An antibody Fv against a WLM domain-containing protein from Mortierellaceae

The surface this antibody covers is made of short strands and the loops beside them, mixing polar groups and lysines with exposed aromatic and aliphatic side chains. The target is a WLM domain-containing protein from Mortierellaceae, possibly a single domain of it. Every structure and every effect on binding described here comes from computation, not experiment.

Target: MSSTSSSLDLVSNFTCLTSKDNREEAMRLLKKVATMVRPIMKAHNWKVTTLAEFLTPGLLGMNTNRGWKIQLCLRYHNDENRFLPWEDILGTMLHELAHNIRGPHDAVFYKALDDLNDEYDKIVASGYTGEGFDAVGWCTGGDFGDEWD

Starting Fv: VH: QVQLVQSGAEVKETGESLNISCKVSGNSLTDNDVSWVRQMPGNGLEWMGRIHIDASRTNYRPSFQGHVTISADKSTSTAYLQWRSLKASDTAMYYCARSGIVENPQGSSAETVDIWGQGTMVTVSS VL: EIVMTQSPLTLPVTPGAPASISCRSSQSLLASEYTSILDWYLQKPGQSPQLLIYLASLRLSGVPDRFSGSGSGTDFTLKISRVEAEDVGVYYCMQEIDDIDFGQGTRLEIK

In silico complex, binder last:
Amino acid sequence: MSSTSSSLDLVSNFTCLTSKDNREEAMRLLKKVATMVRPIMKAHNWKVTTLAEFLTPGLLGMNTNRGWKIQLCLRYHNDENRFLPWEDILGTMLHELAHNIRGPHDAVFYKALDDLNDEYDKIVASGYTGEGFDAVGWCTGGDFGDEWD
Amino acid sequence: QVQLVQSGAEVKETGESLNISCKVSGNSLTDNDVSWVRQMPGNGLEWMGRIHIDASRTNYRPSFQGHVTISADKSTSTAYLQWRSLKASDTAMYYCARSGIVENPQGSSAETVDIWGQGTMVTVSS
Amino acid sequence: EIVMTQSPLTLPVTPGAPASISCRSSQSLLASEYTSILDWYLQKPGQSPQLLIYLASLRLSGVPDRFSGSGSGTDFTLKISRVEAEDVGVYYCMQEIDDIDFGQGTRLEIK
């Protein structure tokens, strides 16, 4: 059972491990990741065909062919009913996006990764929560621009 | 249980067009990421390219780009390999193969090319 | 494109004897510090290829334990501890870290 529907135009498909429990939360985490990195992906003109969960020994993430598929470990290998901390999952995604810039793990790669981490930090510090529109837009939750003027 | 079922053998003449198919049947629980692989007579396996059936995105080996067209029909879960004008050198066995999730008893998973179609023999005579 | 080089290209083996097939890649296949994206396939006569080993060393369910894979980075080995008649065919290594490339194949023959 896979999900093909996405509200994000930069990630075409999301899949989780259908053999594992708590698949709804796994899917939610994948979509949350895509939402939170969307400003970075937009700024770099990046797209991902499939953002997928995997659970592979010794591997937290993988980026195949600069966004053909990005795979993220969401769970502890030795306790598949427990999800990794959000910060670790998001950090893995930024690591995999850095592979759009540089394949080998060398100084160029780590500079790219540092830059992406800085971009993310700025986005979060500006109040971005990933809920639909930006903080000044019309969405649920009460972040309404008139009160800021 | 997922299976890849390919269209039947073809005997063609040079200059003719051809469209062969690969249907993913059974309840797929993962992406339908299908590759085409050529095996010329007496030779090894050669990856030609792949398509994500649901996303309508393709990825060609550069040497095959422009020489074949890889396409899909999402509603039937079918991938296609098409030639506009066949050459005698196109005589080969053509396999489709799917990338899927394999799991071991310890619960670990990996994505790999795990399921292959039965092959479609294409013979092109001049 | 990653060049995958297998040796030997033809491997005659006495039934019951061990066999060893080498695969070398032109670039590292490491996706992490210790995980290489390298698979092994067997194509039996007249059949489609079938997966044996993934991630260099993990055996697909149902593959006999006489098959084992090892190696990392650029050098990989498939071993068969006791070759049986049903093992006849062509063995391919395959990388999937950057597109897909196969080795040339190693034809295993019983003698």

Numbering runs sequentially along each chain. Binder residues carry the prefix VH or VL, and unprefixed residues belong to the target. At the outset, VH Asp33, VH Arg50, VH His52 and VH Asn59 gather around Trp68, while VH Asp31 and VH Glu111 form salt bridges with Lys69. CDR-H3 and the light chain meet the stretch from Leu55 to Met62. Each mutant is made from, and compared with, the best design so far, called the incumbent.

The VH L29F substitution seems to hurt predicted binding badly. In CDR-H1, the leucine rests against Thr18, but with phenylalanine the complex has no reliable arrangement. The larger, rigid ring may not fit the space that leucine occupies.

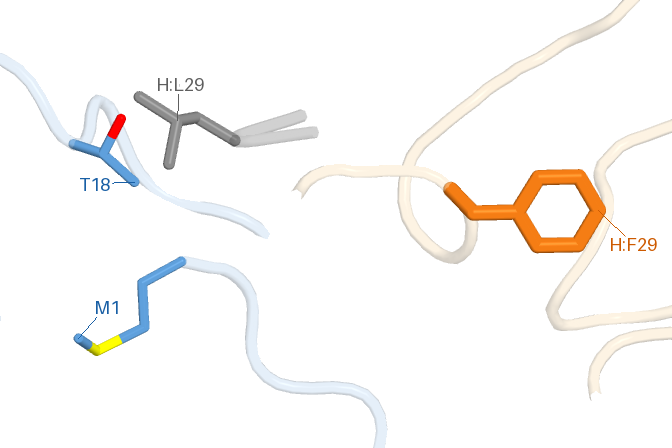
VH L29F, overlaid on the earlier pose near Met1 and Thr18, with the old side chain gray, the new one orange and target residues blue. Dashes in these pictures mark polar contacts in a single prediction; the text follows the consensus of the predictions, so the two can differ.

As modelled, VH I51L is a large loss for binding. This CDR-H2 isoleucine only grazes Trp68, yet its isomer leaves the docking uncertain. It lies between VH Arg50 and VH His52, so its shape may matter for holding those neighbours against the target.

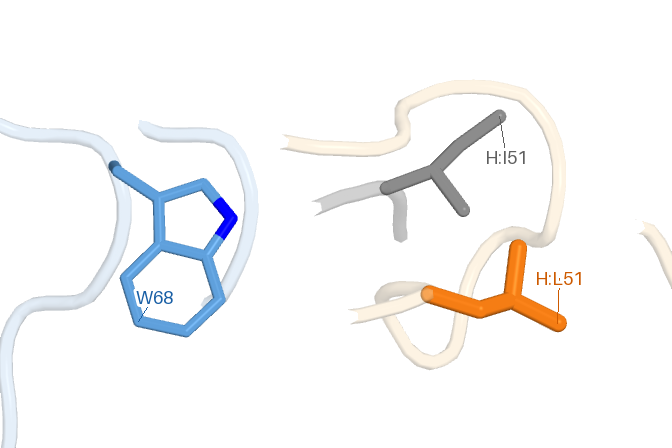
VH I51L beside Trp68.

Per the model, binding after VH A55D moves downward. The CDR-H2 alanine sits at the edge of Ser12 and Thr49, and the aspartate mutant finds no dependable pose. A carboxylate may be hard to accommodate here, though no contacts are available to confirm it.

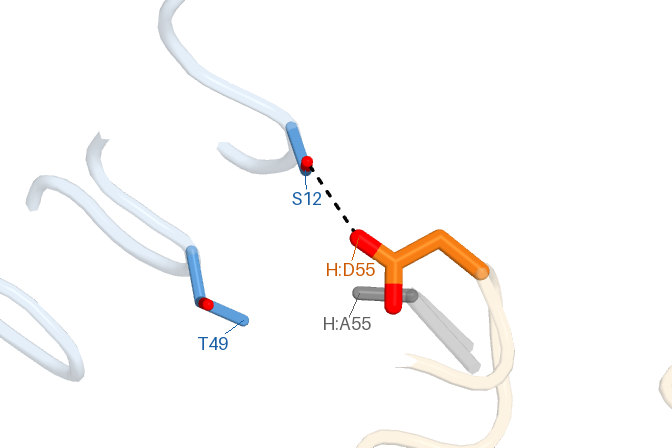
VH A55D near Ser12 and Thr49.

When VH G107S is put into the binder, predicted affinity falls. The CDR-H3 glycine brushes Lys20; serine adds only glancing contact with Leu55 and Glu80, and VH Asp31 loses its hydrogen bond to Asn13. These small changes explain little, but the loop may need the backbone freedom of glycine.

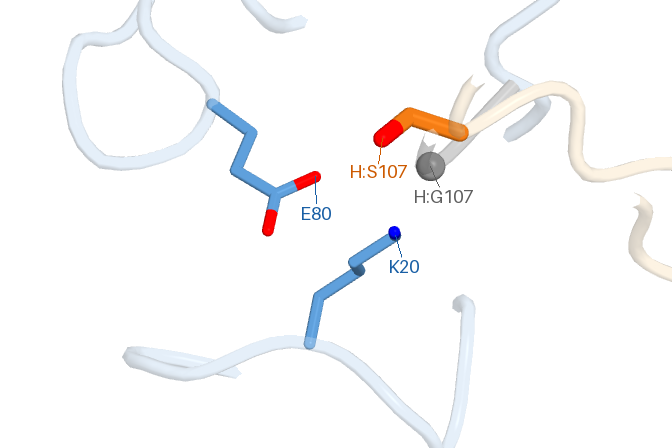
VH G107S with Lys20 and Glu80.

The computed interface for VH I51W is likely far worse than the incumbent's. In place of isoleucine's faint contact with Trp68, there is no trustworthy pose at all. Like leucine, tryptophan lacks a branch at the beta carbon, and its bulk may further disturb the loop.

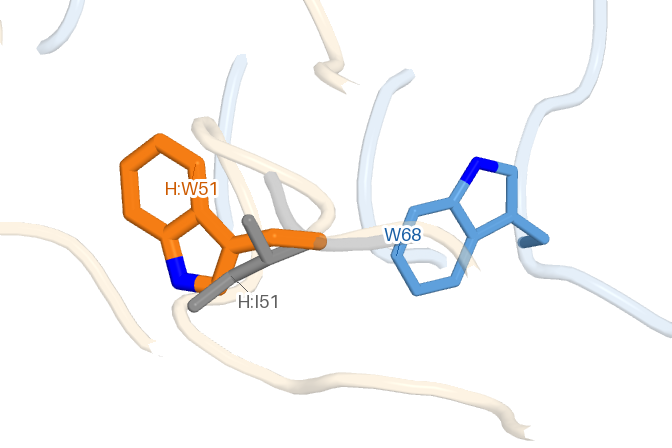
VH I51W, overlaid on the earlier pose beside Trp68.

The VH S109V substitution seems to do nothing to predicted binding. This CDR-H3 residue hydrogen-bonds to Leu55 and Thr56 through its backbone, which valine does equally well. New packing against Leu17 comes with loss of the bond between VH Asp31 and Asn13, and the incumbent stays.

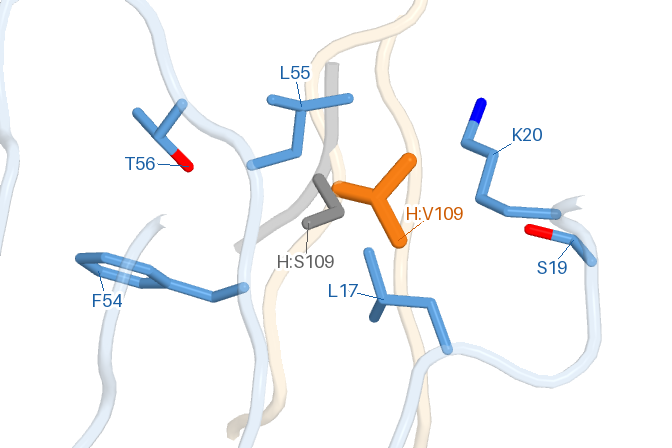
VH S109V among Leu17, Ser19, Lys20, Phe54, Leu55 and Thr56.

By the calculation, VH I51M is a heavy loss for binding. Here too, a residue that hardly reaches Trp68 gives way to one with which the complex cannot be placed with confidence. Since flexible methionine fares like leucine and tryptophan, hydrophobicity alone appears insufficient, and isoleucine's particular shape probably supports CDR-H2.

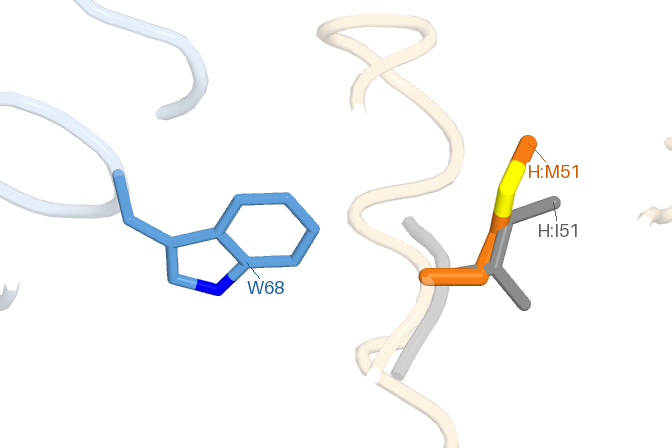
VH I51M, overlaid on the earlier pose beside Trp68.

Per the model, binding after VH I101E moves sharply upward. The CDR-H3 isoleucine makes only marginal contact with Leu17. Glutamate packs against Leu17 and Thr18 and hydrogen-bonds to both the backbone and the side chains of Thr18 and Ser19. Amide and hydroxyl donors clustered in a loop suit a carboxylate and offer a hydrocarbon nothing, which probably explains the gain. Elsewhere, VH Ser109 now packs on Leu17, VH Ala110 meets Phe54, and VH Glu111 bonds to Thr15. This mutant becomes the incumbent.

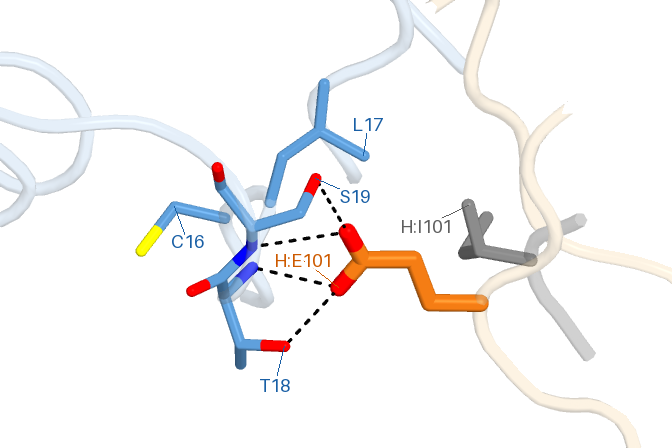
VH I101E against Cys16, Leu17, Thr18 and Ser19.

With VL T35I added to the binder, predicted affinity holds. Threonine and isoleucine both lie against Leu59 from CDR-L1, so the hydroxyl appears dispensable in this incumbent. VH Glu101 loses its packing on Thr18 at no evident net cost, and the substitution is not kept.

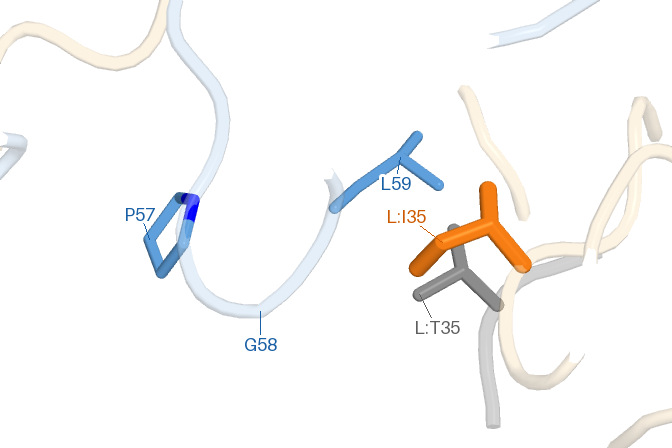
VL T35I near Pro57, Gly58 and Leu59.

The modelled interface for VL T35V is likely equal to the incumbent's. Valine, close to threonine in shape, keeps the Leu59 contact and adds one with Gly58. All three beta-branched residues seem to cover this spot about equally well, and threonine remains.

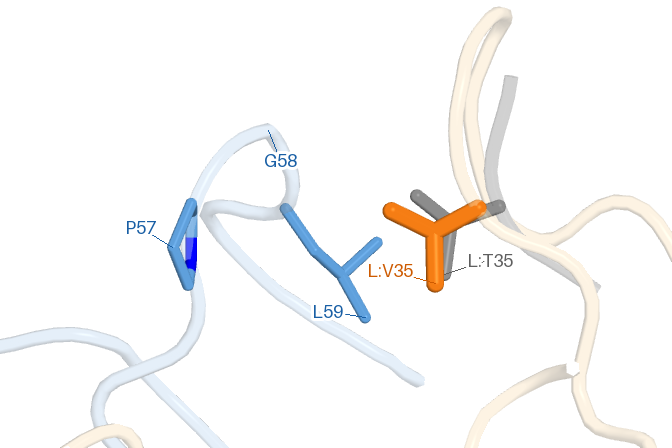
VL T35V near Pro57, Gly58 and Leu59.

The VH D33T substitution seems to hurt predicted binding. In CDR-H1, aspartate both packs against Trp68 and hydrogen-bonds to it, whereas threonine keeps only the packing. The bond from VH Asp31 to Asn13 and the packing of VH Glu101 on Thr18 also lapse. Each of those has been lost before without a net penalty, which points to the carboxylate, a good partner for an indole NH, as the likelier missing piece.

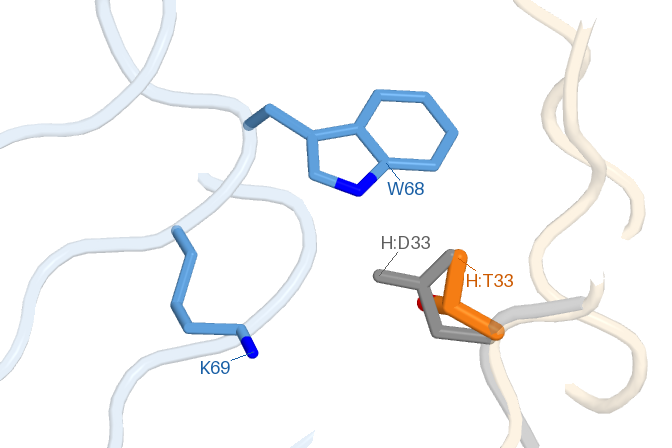
VH D33T with Trp68 and Lys69.

As modelled, VH G107P is a large loss for binding. In the incumbent, the glycine backbone hydrogen-bonds to Lys20, while proline has no lasting contact with the target. VH Glu103 loses its salt bridge to Lys20, and VH Glu101 loses its packing on Thr18 and its bond to the Ser19 backbone. New bonds from VH Ser109 to Thr56 and from VL Thr35 to Pro57 do not compensate. Taken with the serine mutant, this suggests that CDR-H3 needs a conformation most accessible to glycine.

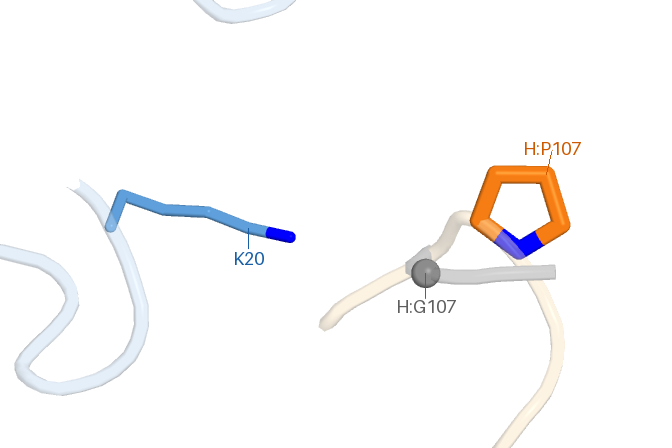
VH G107P beside Lys20.

Per the model, binding after VL D99E moves neither up nor down. The CDR-L3 aspartate bonds to Asn65 through both backbone and side chain, and the longer glutamate retains only the backbone bond. The side-chain bond therefore seems to contribute little, and the incumbent is unchanged.

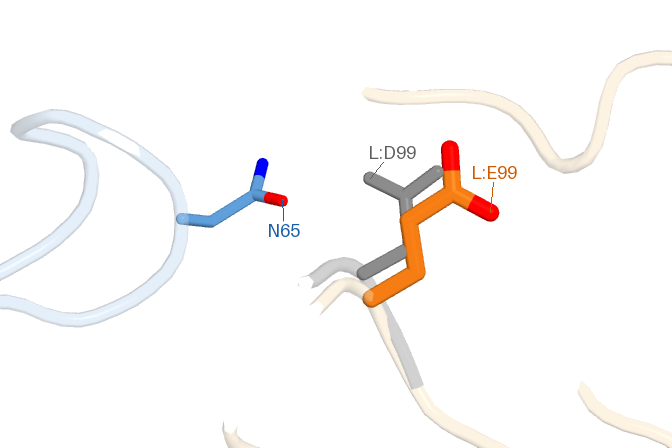
VL D99E beside Asn65.

When VL L58R is put into the binder, predicted affinity falls steeply. The CDR-L2 leucine packs against Thr56, but arginine merely skims Pro57, and the Fv shifts on the target. The heavy chain loses the bonds from VH Asp31 to Asn13 and from VH Glu111 to Thr15, along with the salt bridge from VH Glu103 to Lys20. A long, charged side chain seems to suit this uncharged patch poorly, with consequences across the interface.

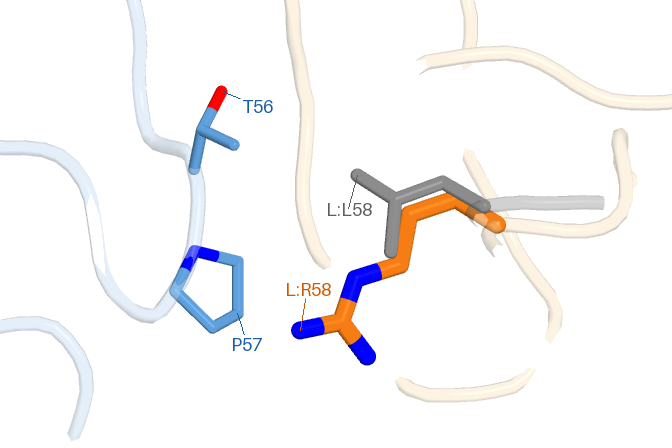
VL L58R near Thr56 and Pro57.

The computed interface for VH A110W is likely better than the incumbent's. From CDR-H3, alanine reaches only Phe54, whereas tryptophan lies against Phe54, Leu59, Met62 and Gln71. The indole plausibly fills a largely hydrophobic hollow that a methyl group leaves open. Around it, VH Arg50 replaces VH Asn59 in bonding to Asn65, VL Ile97 replaces VL Leu55 against Met62, and VL Thr35 bonds to the Gly58 backbone. VH Asp31 gives up its salt bridge to Lys69. This mutant becomes the incumbent.

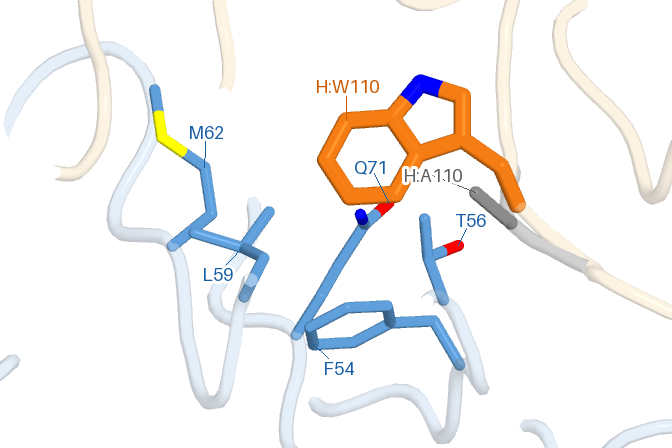
VH A110W among Phe54, Thr56, Leu59, Met62 and Gln71.

The best design overall is VH I101E+A110W, with a confidently modelled interface and predicted binding far better than that of the starting Fv.

Final Fv: VH: QVQLVQSGAEVKETGESLNISCKVSGNSLTDNDVSWVRQMPGNGLEWMGRIHIDASRTNYRPSFQGHVTISADKSTSTAYLQWRSLKASDTAMYYCARSGEVENPQGSSWETVDIWGQGTMVTVSS VL: EIVMTQSPLTLPVTPGAPASISCRSSQSLLASEYTSILDWYLQKPGQSPQLLIYLASLRLSGVPDRFSGSGSGTDFTLKISRVEAEDVGVYYCMQEIDDIDFGQGTRLEIK

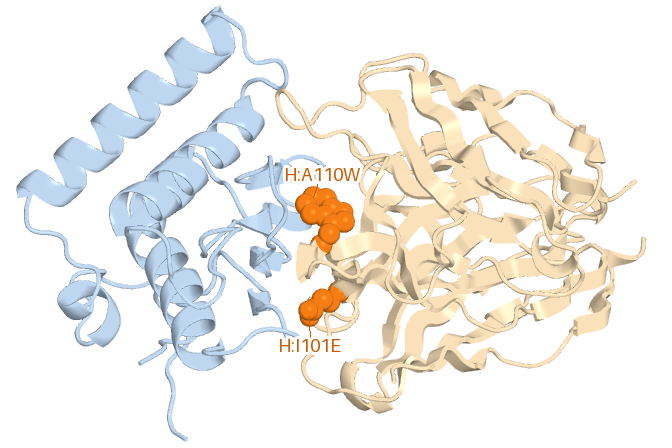
The whole final complex, with the target pale blue, the binder pale orange and the side chains that differ from the start as orange spheres.

For this target, the predictions favor a carboxylate at VH 101, facing the donors of Thr18 and Ser19, and a large aromatic side chain at VH 110, against Phe54, Leu59 and Met62. They also favor aspartate at VH 33, which in the final model engages both Trp68 and Lys69. VH Arg50 and VH His52 flank Trp68, and VH Glu103 and VH Glu111 pair with Lys20 and Lys69, although these four residues are not tested by substitution.

The predictions also favor keeping VH Ile51 and VH Gly107, whose shapes seem to matter more than their contacts, and avoiding phenylalanine at VH 29, aspartate at VH 55 and arginine in place of VL Leu58. The conservative substitutions tried at VH 109, VL 35 and VL 99 are tolerated but bring no predicted gain.